# Notebook: a nanobody against a MIP18 family-like domain

The target is a MIP18 family-like domain-containing protein from Myxococcota; the sequence used may be one domain of it. The binder is a nanobody, which reaches its target mainly through three loops, CDR1, CDR2 and CDR3. The site is a largely helical surface where greasy side chains sit among charged ones.

Nothing here was measured: structures and binding outcomes alike are computational predictions. Each round tested one or more changes on the baseline, the best design so far.

Target sequence: MSDQPLPLKELDEVLEDLVTLLKNPDVGAELTARGVNVSLAIVGAEGLAAYVHGDKERAADDLLTVGEEIKSRLAQSGSEEKPS

Starting binder sequence: QVQLVETGGGLVQPGGSLRLSCAASGFIFDYYSMGWARQVPGKGLEWVSYINPLSAARYQDSVKGRFTISRDNAKSTVYLQMNSLKPEDTAVYYCATGIVDQSTGEGEMSWGQGTQVTVSS

Backbone model:
Amino acid sequence: MSDQPLPLKELDEVLEDLVTLLKNPDVGAELTARGVNVSLAIVGAEGLAAYVHGDKERAADDLLTVGEEIKSRLAQSGSEEKPS
Amino acid sequence: QVQLVETGGGLVQPGGSLRLSCAASGFIFDYYSMGWARQVPGKGLEWVSYINPLSAARYQDSVKGRFTISRDNAKSTVYLQMNSLKPEDTAVYYCATGIVDQSTGEGEMSWGQGTQVTVSS
């Protein structure tokens, strides 16, 4: 264990902390109120963590899914913005 | 109190189909990946399938093309559609998720009680 205050964390620890924070119900509720898609954020953070850990198949699956979800939501928004 | 309750198991002939359901409560279902695992009598526990919060699915090789995992976030329910069942699929099937303890930051697996699937002529 480092004896330094606020040591520089390894990237995988930072990403795990981010996932834990995003799964906190109070944080999730605040982010949702601000228009953030919390599930999308969680999968993105999990995918990046998988990449750092060398699990390239999981990383690809998670990150591709995030991109597909973003594209799907943009297509829905475009449909909503084209009234007759 | 996290609860996972599996239903839909039963006896089916080889080549048949079953659909398992797992009703979840006690956590924000939308934030969590969900999985199915199975235990063949006298053997260890093995993962069958896994689905992330955005519905991307993964399968063990022996069930690819035959099993489909899905989720309905509005109902906090995960499903396993099992087609082309073989005697080798006979097992107790468990729904599972890794719950994060917010006070410690540690993940801990939560499991249902399981549902028996028996594939026999």
């Amino acid at each position: 264990m480092s004896d330094q205050p606020l040591p520089l964390k390894e990237l995988d620890e930072v990403l795990e902390d981010l996932v834990t924070l995003l799964k906190n119900p109070d944080v999730g509720a605040e982010l949702t109120a601000r228009g953030v898609n919390v599930s999308l954020a969680i999968v993105g953070a999990e995918g990046l963590a998988a990449y750092v850990h060398g699990d390239k198949e999981r990383a690809a699956d998670d990150l591709l899914t995030v991109g597909e979800e973003i594209k799907s939501r943009l297509a829905q928004s475009g449909s909503e913005e084209k009234p007759s | 109190q996290v609860q996972l309750v599996e239903t839909g198991g039963g006896l089916v002939q080889p080549g048949g189909s079953l659909r398992l359901s797992c009703a979840a409560s006690g956590f924000i279902f939308d934030y969590y990946s969900m999985g199915w695992a199975r235990q063949v009598p006298g053997k260890g526990l093995e993962w069958v399938s896994y689905i992330n919060p955005l519905s991307a699915a993964r399968y063990q090789d022996s069930v690819k093309g035959r099993f489909t995992i899905s989720r309905d976030n509005a109902k906090s329910t995960v499903y396993l559609q099992m087609n082309s069942l073989k005697p080798e699929d006979t097992a107790v099937y468990y729904c599972a998720t890794g719950i994060v303890d917010q006070s410690t930051g540690e993940g801990e697996m939560s499991w249902g009680q399981g549902t028996q699937v028996t594939v026999s002529s």

Residues are numbered sequentially along each chain as shown, not by an antibody scheme. In the starting model, CDR1 lay over the target's Pro25, Lys23, Val38 and Ile42. CDR2 placed Leu54 among Ser39, Leu40, Val43, Thr65, Val66 and Glu69, with Arg58 of the binder paired to the target's Asp61. CDR3 touched Thr20 and Asn24.

## Round 1: Ile28Leu, Leu54Met, Val100Asn

This round changed one residue in each loop. Ile28 had packed against the target's Pro25, Leu54 had filled the greasy patch around Leu40 and Val43, and Val100 had rested on Thr20. The triple variant showed much poorer predicted binding, so the baseline stayed. The model gave no dependable placement, leaving no new contacts to read. Polar asparagine replacing valine may have hurt, but the three effects cannot be separated.

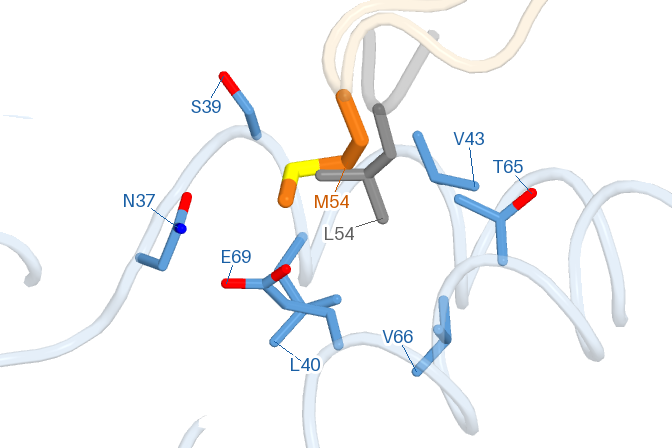
Leu54Met with the old side chain in gray, the new one in orange and target residues, including Leu40, Val43 and Val66, in blue. These views use one predicted model apiece and draw its polar contacts as dashes; the text goes by what most predictions agree on, which may be fewer bonds.

## Round 2: Tyr32Leu

Tyr32, in CDR1, had packed against the target's Lys23. In the event of Tyr32Leu, predicted affinity would probably decrease sharply; the baseline was kept. No reliable pose emerged. Leucine is greasy but has neither an aromatic ring nor a hydroxyl, which probably makes it a poorer partner for a lysine.

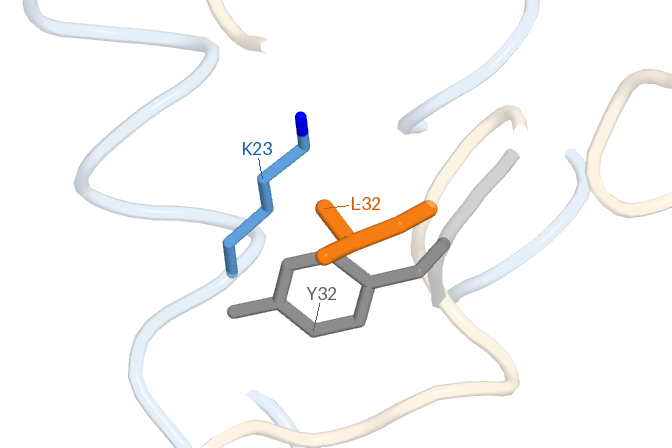
Tyr32Leu beside the target's Lys23.

## Round 3: Tyr50His

Tyr50, in CDR2, had hydrogen-bonded to the target's Arg58. Introduced into this binder, Tyr50His was a predicted improvement for binding, and it became the new baseline. Yet His50 made only marginal contact with Arg58, and Leu54 no longer packed on Glu69. The listed contacts therefore do not explain the gain.

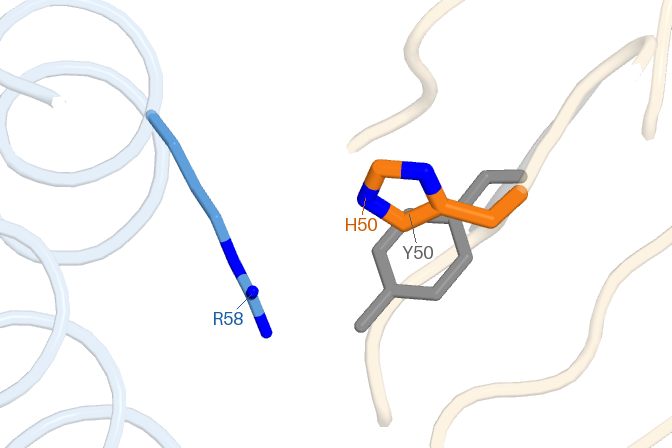
Tyr50His facing the target's Arg58.

## Round 4: Asn52Leu, Gly98Asn

Asn52, in CDR2, had packed on the target's Val43 and hydrogen-bonded to Asp62. Gly98, in CDR3, had only grazed Lys23. Given both changes, the variant was expected to fall far short of the baseline, which stayed in place. The pose was not trustworthy. Leucine cannot hydrogen-bond through its side chain, so losing the link to Asp62 is a plausible part of the cost, though Gly98Asn may share the blame.

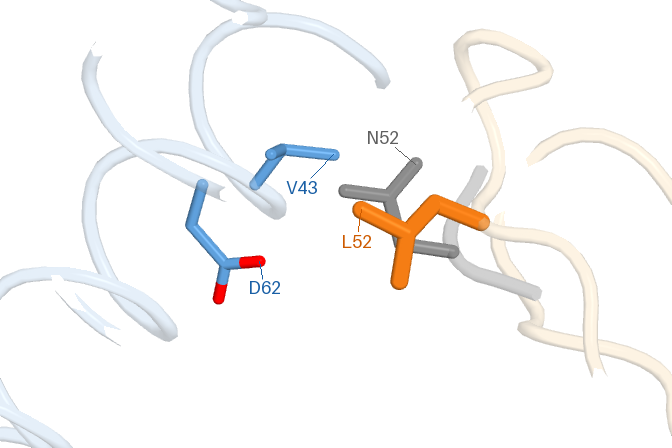
Asn52Leu near the target's Val43 and Asp62.

## Round 5: His50Glu

The baseline's His50 lay at the edge of the target's Arg58. In our computational screen, His50Glu was predicted to weaken binding, and His50 was retained. This happened even though Glu50 formed a salt bridge with Arg58. Opposite charges should suit each other, so the contacts alone do not account for the result.

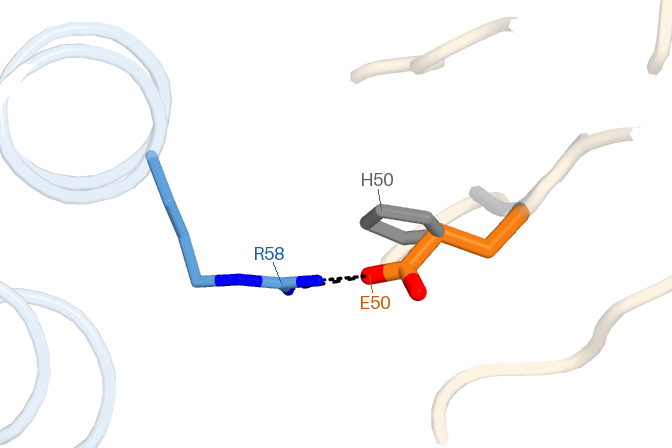
His50Glu and the target's Arg58.

## Round 6: Tyr32Asp, Asn52Glu, Pro53Arg

Tyr32 had covered Lys23, Asn52 had joined Val43 and Asp62, and Pro53, also in CDR2, had packed on Val43. The variant with all three changes showed far poorer predicted binding, and the baseline stood. No settled pose was available. Glu52 would bring a negative charge to a spot where Asn52 had met the acidic Asp62, a likely source of repulsion, but its share is unknown.

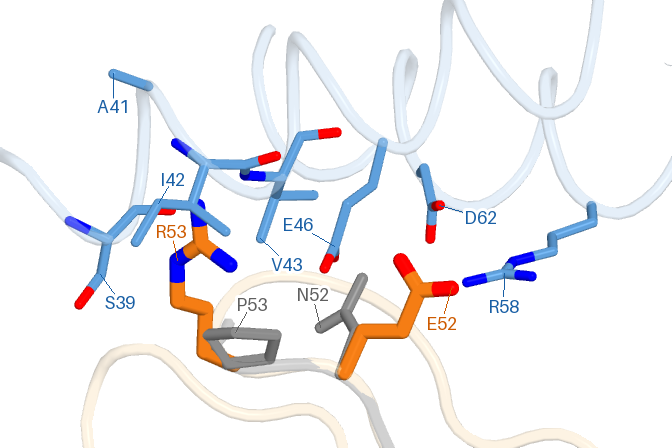
Pro53Arg and Asn52Glu laid onto the earlier design's pose, with target residues including Val43, Glu46, Arg58 and Asp62.

## Round 7: Asp30Gln, Ser33Arg, His50Glu

Asp30, in CDR1, had used its backbone to hydrogen-bond to the target's Ser39. Ser33, in the same loop, had brushed Glu46, and His50 had grazed Arg58. With these three changes together, affinity would probably increase, by prediction, and the triple variant became the new baseline.

Gln30 kept the backbone hydrogen bond. Arg33 formed salt bridges with Glu46 and Asp62, although it also sat near the like-charged Arg58 of the target, and Glu50 paired with that arginine. Pro53 gained packing on Ser39, while Val100 and Gln102 lost their contacts with Thr20 and Asn24. Since Glu50 alone had been predicted to hurt, the gain probably depended on its new companions, with Arg33's charge pairing the likeliest contributor.

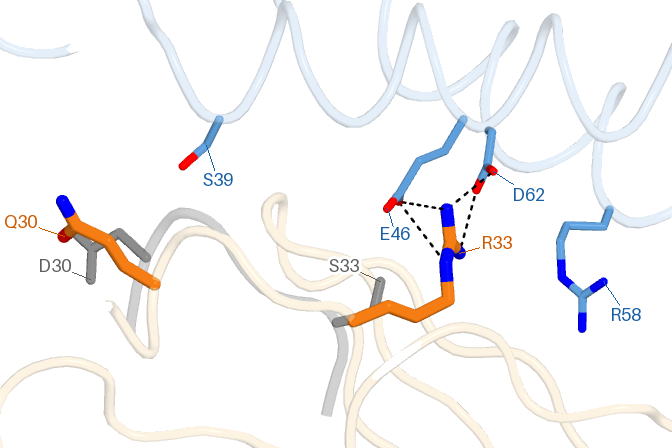
Ser33Arg and Asp30Gln among the target's Ser39, Glu46, Arg58 and Asp62.

## Round 8: Tyr31Arg, Glu50Ile, Ala56Trp

Tyr31, in CDR1, had packed on Lys23, Val38 and Ile42. Glu50 had its salt bridge with Arg58, and Ala56, in CDR2, rested on Thr65. Introduced together, the changes were a severe predicted setback for binding, and the baseline was unchanged. No confident placement remained. Arg31 would set a positive charge near Lys23 and Ile50 would give up a charge partner for Arg58; either could contribute, as could the bulk of Trp56.

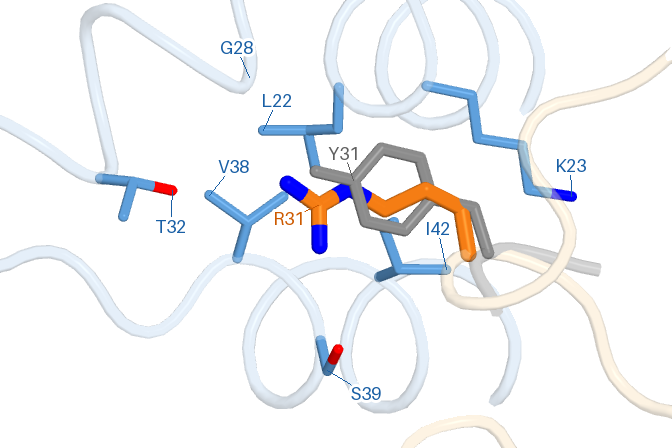
Tyr31Arg with target residues including Lys23, Val38 and Ile42.

## Round 9: Tyr32Gln, Asn52Thr, Pro53Val

Here Tyr32 packed on Lys23, Asn52 held Val43 and Asp62, and Pro53 touched Ser39 and Val43. Given the three changes, the variant was expected to fall short of the baseline, which was retained. Gln32 hydrogen-bonded to Lys23, but Thr52 barely reached Val43 or Asp62 and Val53 kept only Ser39. Gln30 also lost its backbone bond to Ser39, and Leu54 its packing on Val66. The weakened hold around Val43 and Asp62 is the likely problem, with no single change to blame.

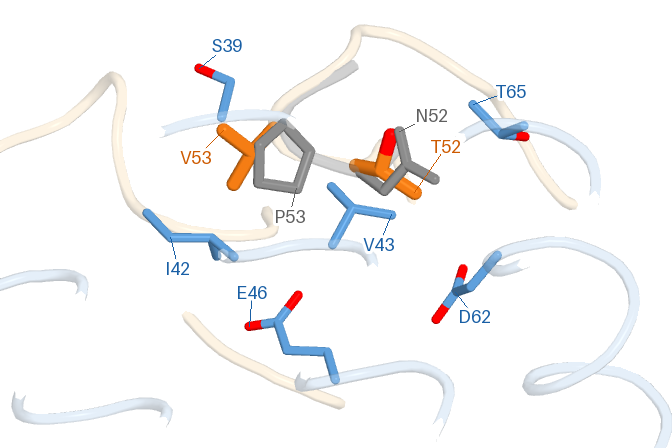
Pro53Val and Asn52Thr near the target's Ser39, Val43 and Asp62.

## Round 10: Ile28Glu, Tyr32Leu, Arg58Gly

Ile28 had packed on Pro25 and Tyr32 on Lys23. The binder's Arg58, in CDR2, had formed a salt bridge with the target's Asp61 while lying against the target's own Arg58. In our computational screen, the combination was predicted to weaken binding greatly, so the baseline remained. Glu28 found no lasting partner, Leu32 still packed on Lys23, and Gly58 hardly met Asp61. Removing a positive charge opposite Asp61 probably cost something, alongside the loss of greasy contact at Pro25.

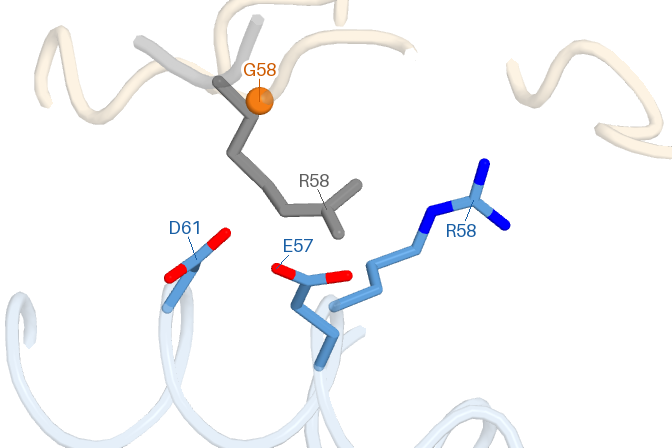
Arg58Gly with the target's Glu57, Arg58 and Asp61.

## Round 11: Ile28Leu, Tyr32His, Leu54Val

Ile28 covered Pro25, Tyr32 covered Lys23, and Leu54 reached Ser39, Leu40, Val43, Thr65 and Val66. The triple variant showed poorer predicted binding and was not carried forward. Leu28 and His32 kept their packing, but the shorter Val54 lost Thr65 and Val66. Bonds from Gln30 to Ser39 and from Asn52 to Asp62 also disappeared. Underfilling of the greasy patch by valine is a reasonable inference, not an isolated effect.

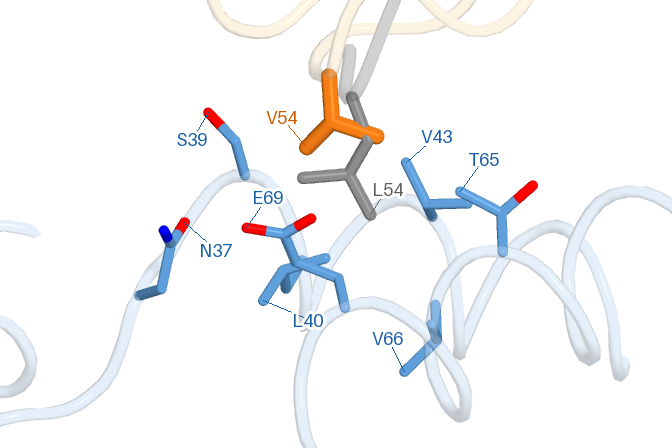
Leu54Val among target residues including Leu40, Val43, Thr65 and Val66.

## Round 12: Ile28Tyr, Leu54Phe, Val100Pro

Ile28 and Leu54 held the same contacts as before, while Val100 only skimmed the target's Arg58. With these changes, predicted affinity would probably decrease, and the baseline held. Tyr28 had no stable contact. Phe54 kept most of the patch and reached Glu69, but lost Val66; Pro100 just met Thr20. Asn52 exchanged its Val43 packing for a hydrogen bond to Thr65, and Pro53 and Ala56 each lost packing. The larger phenylalanine may have disturbed its neighbors.

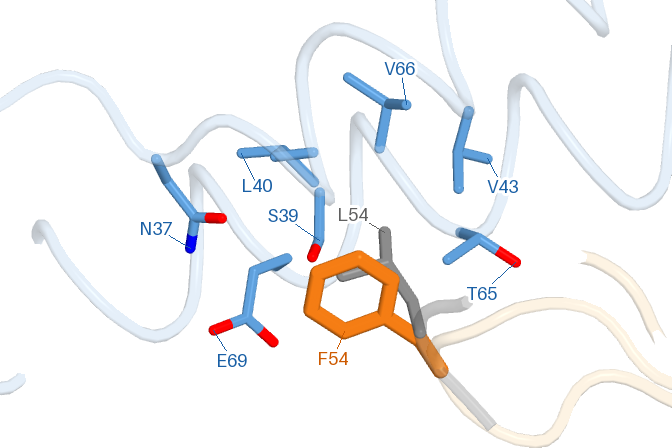
Leu54Phe with target residues including Leu40, Val43, Val66 and Glu69.

## Round 13: Gln30Ser, Arg33Pro, Glu50Tyr

Gln30 supplied a backbone hydrogen bond to Ser39, Arg33 paired with Glu46 and Asp62, and Glu50 paired with Arg58. Introduced into this binder, the trio was a large predicted setback, leaving the baseline as it was. The pose could not be relied on. Proline and tyrosine carry no charge to replace the lost salt bridges, which probably mattered.

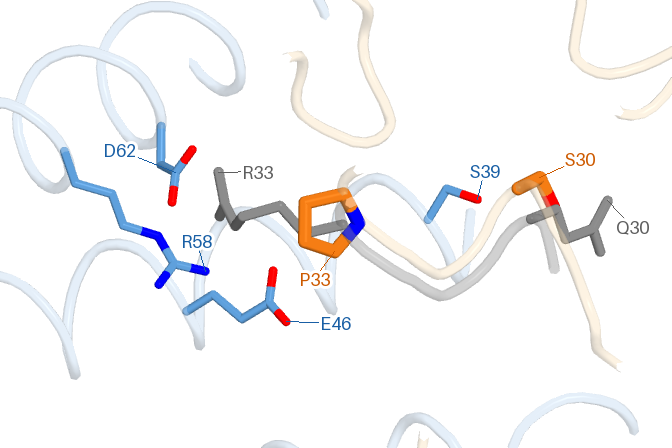
Arg33Pro and Gln30Ser near the target's Ser39, Glu46, Arg58 and Asp62.

## Round 14: Arg33Ala, Glu50Tyr

This pair again replaced the two charged residues facing Glu46, Asp62 and Arg58. The variant was expected to fall far short of the baseline, which stayed. Ala33 made no steady contact, and Tyr50 only skirted Arg58 and Asp62. The binder's Arg58 gained a salt bridge with Glu57, and Val100 returned to Thr20, but neither offset the predicted loss. Missing charge pairs are again the likely reason.

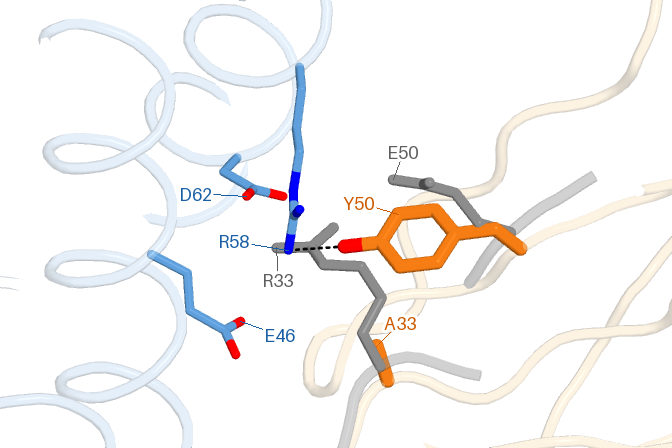
Arg33Ala and Glu50Tyr beside the target's Glu46, Arg58 and Asp62.

## Round 15: Glu50Tyr

Glu50 was now changed alone, with Arg33 left in place. In our computational screen, Glu50Tyr was predicted to weaken binding strongly, and Glu50 was kept. Tyr50 scarcely touched the target's Arg58. The binder's Arg58 bonded to Glu57 but no longer packed on the target's Arg58, and Pro53 left Ser39. With Arg33 nearby, a negative charge facing the target's arginine is probably worth more than an aromatic ring.

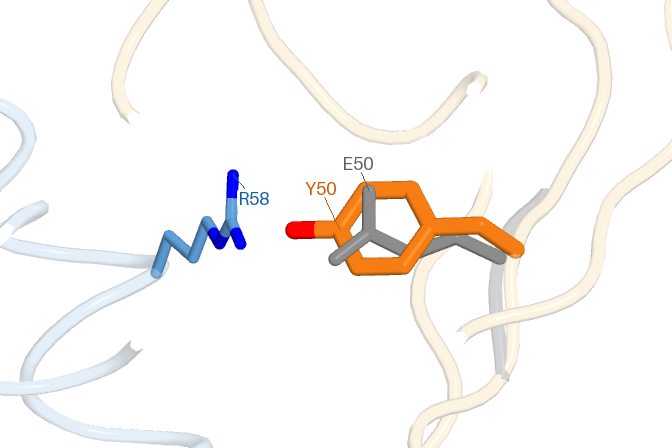
Glu50Tyr at the target's Arg58.

## Round 16: Tyr31Ala, Leu54Ile

Tyr31 packed on Lys23, Val38 and Ile42, and Leu54 occupied its greasy patch. The double variant showed far poorer predicted binding, so the baseline persisted. Ile54 preserved every Leu54 contact, whereas Ala31 kept only Lys23; Asn52 also lost its bond to Asp62. The small alanine's lost coverage is the more visible deficit, though the two changes were not separated.

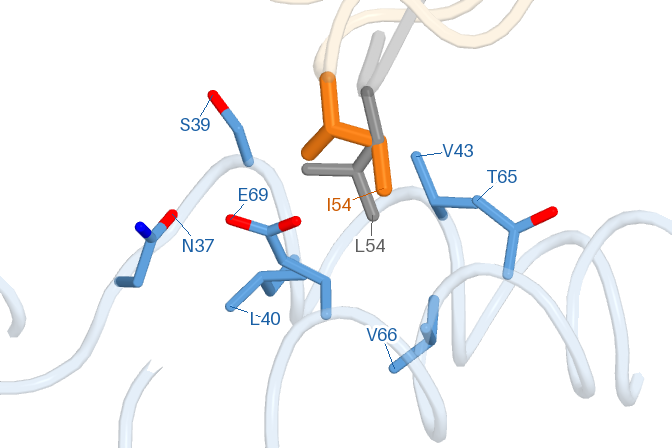
Leu54Ile with target residues including Leu40, Val43, Thr65 and Val66.

## Round 17: Ile28Thr, Gln30Ser, Glu50Tyr

Ile28 packed on Pro25, Gln30 held Ser39 through its backbone, and Glu50 paired with Arg58. With all three changed, affinity would probably decrease, by prediction, and the baseline was retained. Ser30 kept the backbone bond, but Thr28 lost steady contact and Tyr50 merely grazed Arg58. The missing charge pair fits the earlier Glu50Tyr result. The drop was smaller than for that change alone, which the contacts do not explain.

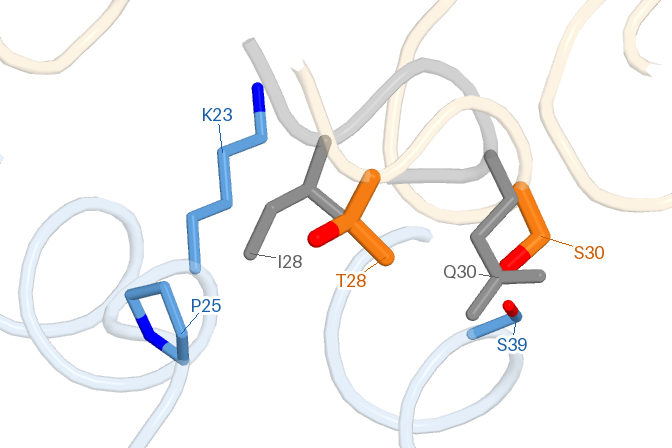
Gln30Ser and Ile28Thr near the target's Lys23, Pro25 and Ser39.

## Round 18: Ala56Ser, Gly107Ser

Ala56 packed on Thr65, while Gly107, in CDR3, had no steady contact with the target. Introduced together, the changes were a predicted improvement for binding, and the variant became the new baseline. Ser56 kept Thr65 and added hydrogen bonds to Asp61 and Thr65; Ser107 still touched nothing steadily. Arg33 now packed on the target's Arg58, and Val100 and Gln102 regained Thr20, although the binder's Arg58 lost its salt bridge with Asp61. Serine's small polar side chain suits Asp61 and Thr65, a likely but unisolated source of the gain.

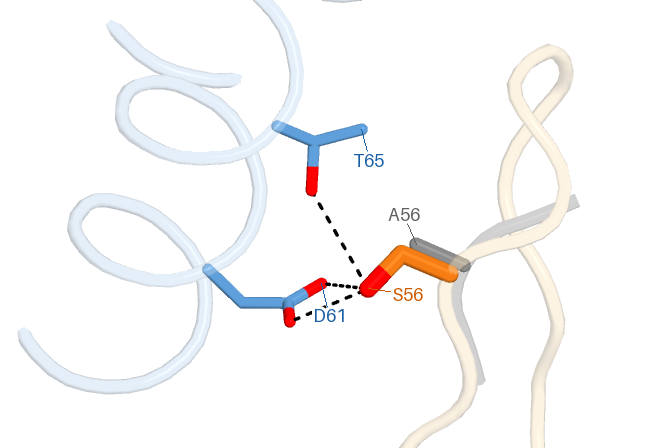
Ala56Ser with the target's Asp61 and Thr65.

## The final design

The last baseline was the best design overall, predicted to bind far better than the start. It carries Asp30Gln, Ser33Arg, Tyr50Glu, Ala56Ser and Gly107Ser.

Final binder sequence: QVQLVETGGGLVQPGGSLRLSCAASGFIFQYYRMGWARQVPGKGLEWVSEINPLSSARYQDSVKGRFTISRDNAKSTVYLQMNSLKPEDTAVYYCATGIVDQSTGESEMSWGQGTQVTVSS

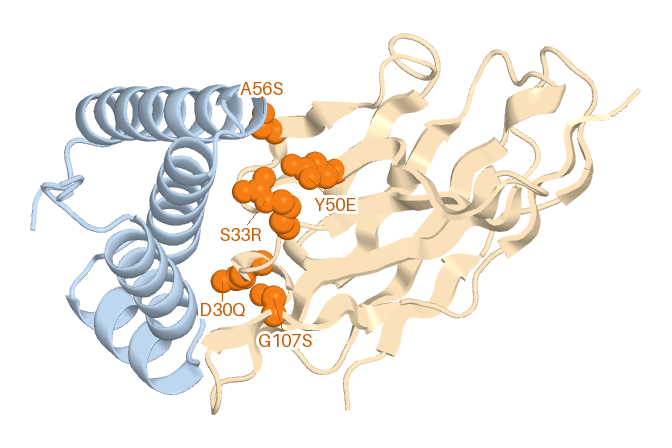
The whole final complex, with the target in pale blue, the binder in pale orange and the side chains that differ from the start as orange spheres.

## What this target wants from a binder

The predictions favor a greasy center framed by matched charges. At position 54, leucine suits the patch around Leu40, Val43, Thr65 and Val66; methionine, valine, phenylalanine and isoleucine all appeared in weaker variants, though never alone. Aromatic Tyr31 and Tyr32 suit the Lys23 side of the site. Only Tyr32Leu was tested singly, and it was predicted to be costly. Ile28 is best left greasy against Pro25, with the caveat that its replacements always came in combinations.

The charges work as a set. Arg33 faces Glu46 and Asp62, and Glu50 faces the target's Arg58. Glu50 was predicted to help only in the round that also brought Arg33 and Gln30; once there, replacing it with tyrosine was predicted to be very harmful. Position 30 matters mainly through its backbone, since aspartate, glutamine and serine could all keep the bond to Ser39.

Elsewhere in CDR2, the predictions favor Asn52 for Val43 and Asp62, compact Pro53 beside Val43, and small, polar Ser56 near Asp61 and Thr65. The binder's Arg58 is worth keeping near Asp61, even though their salt bridge was absent from the final model. CDR3 plays a supporting part through Val100 and Gln102 at Thr20 and Asn24.

What to avoid, on these predictions, is stripping charge from positions 33 and 50 together, placing acid at position 52 near Asp62, or trimming Tyr31. A new salt bridge is not enough by itself: Glu50 formed one in both settings, but was predicted to help in only one.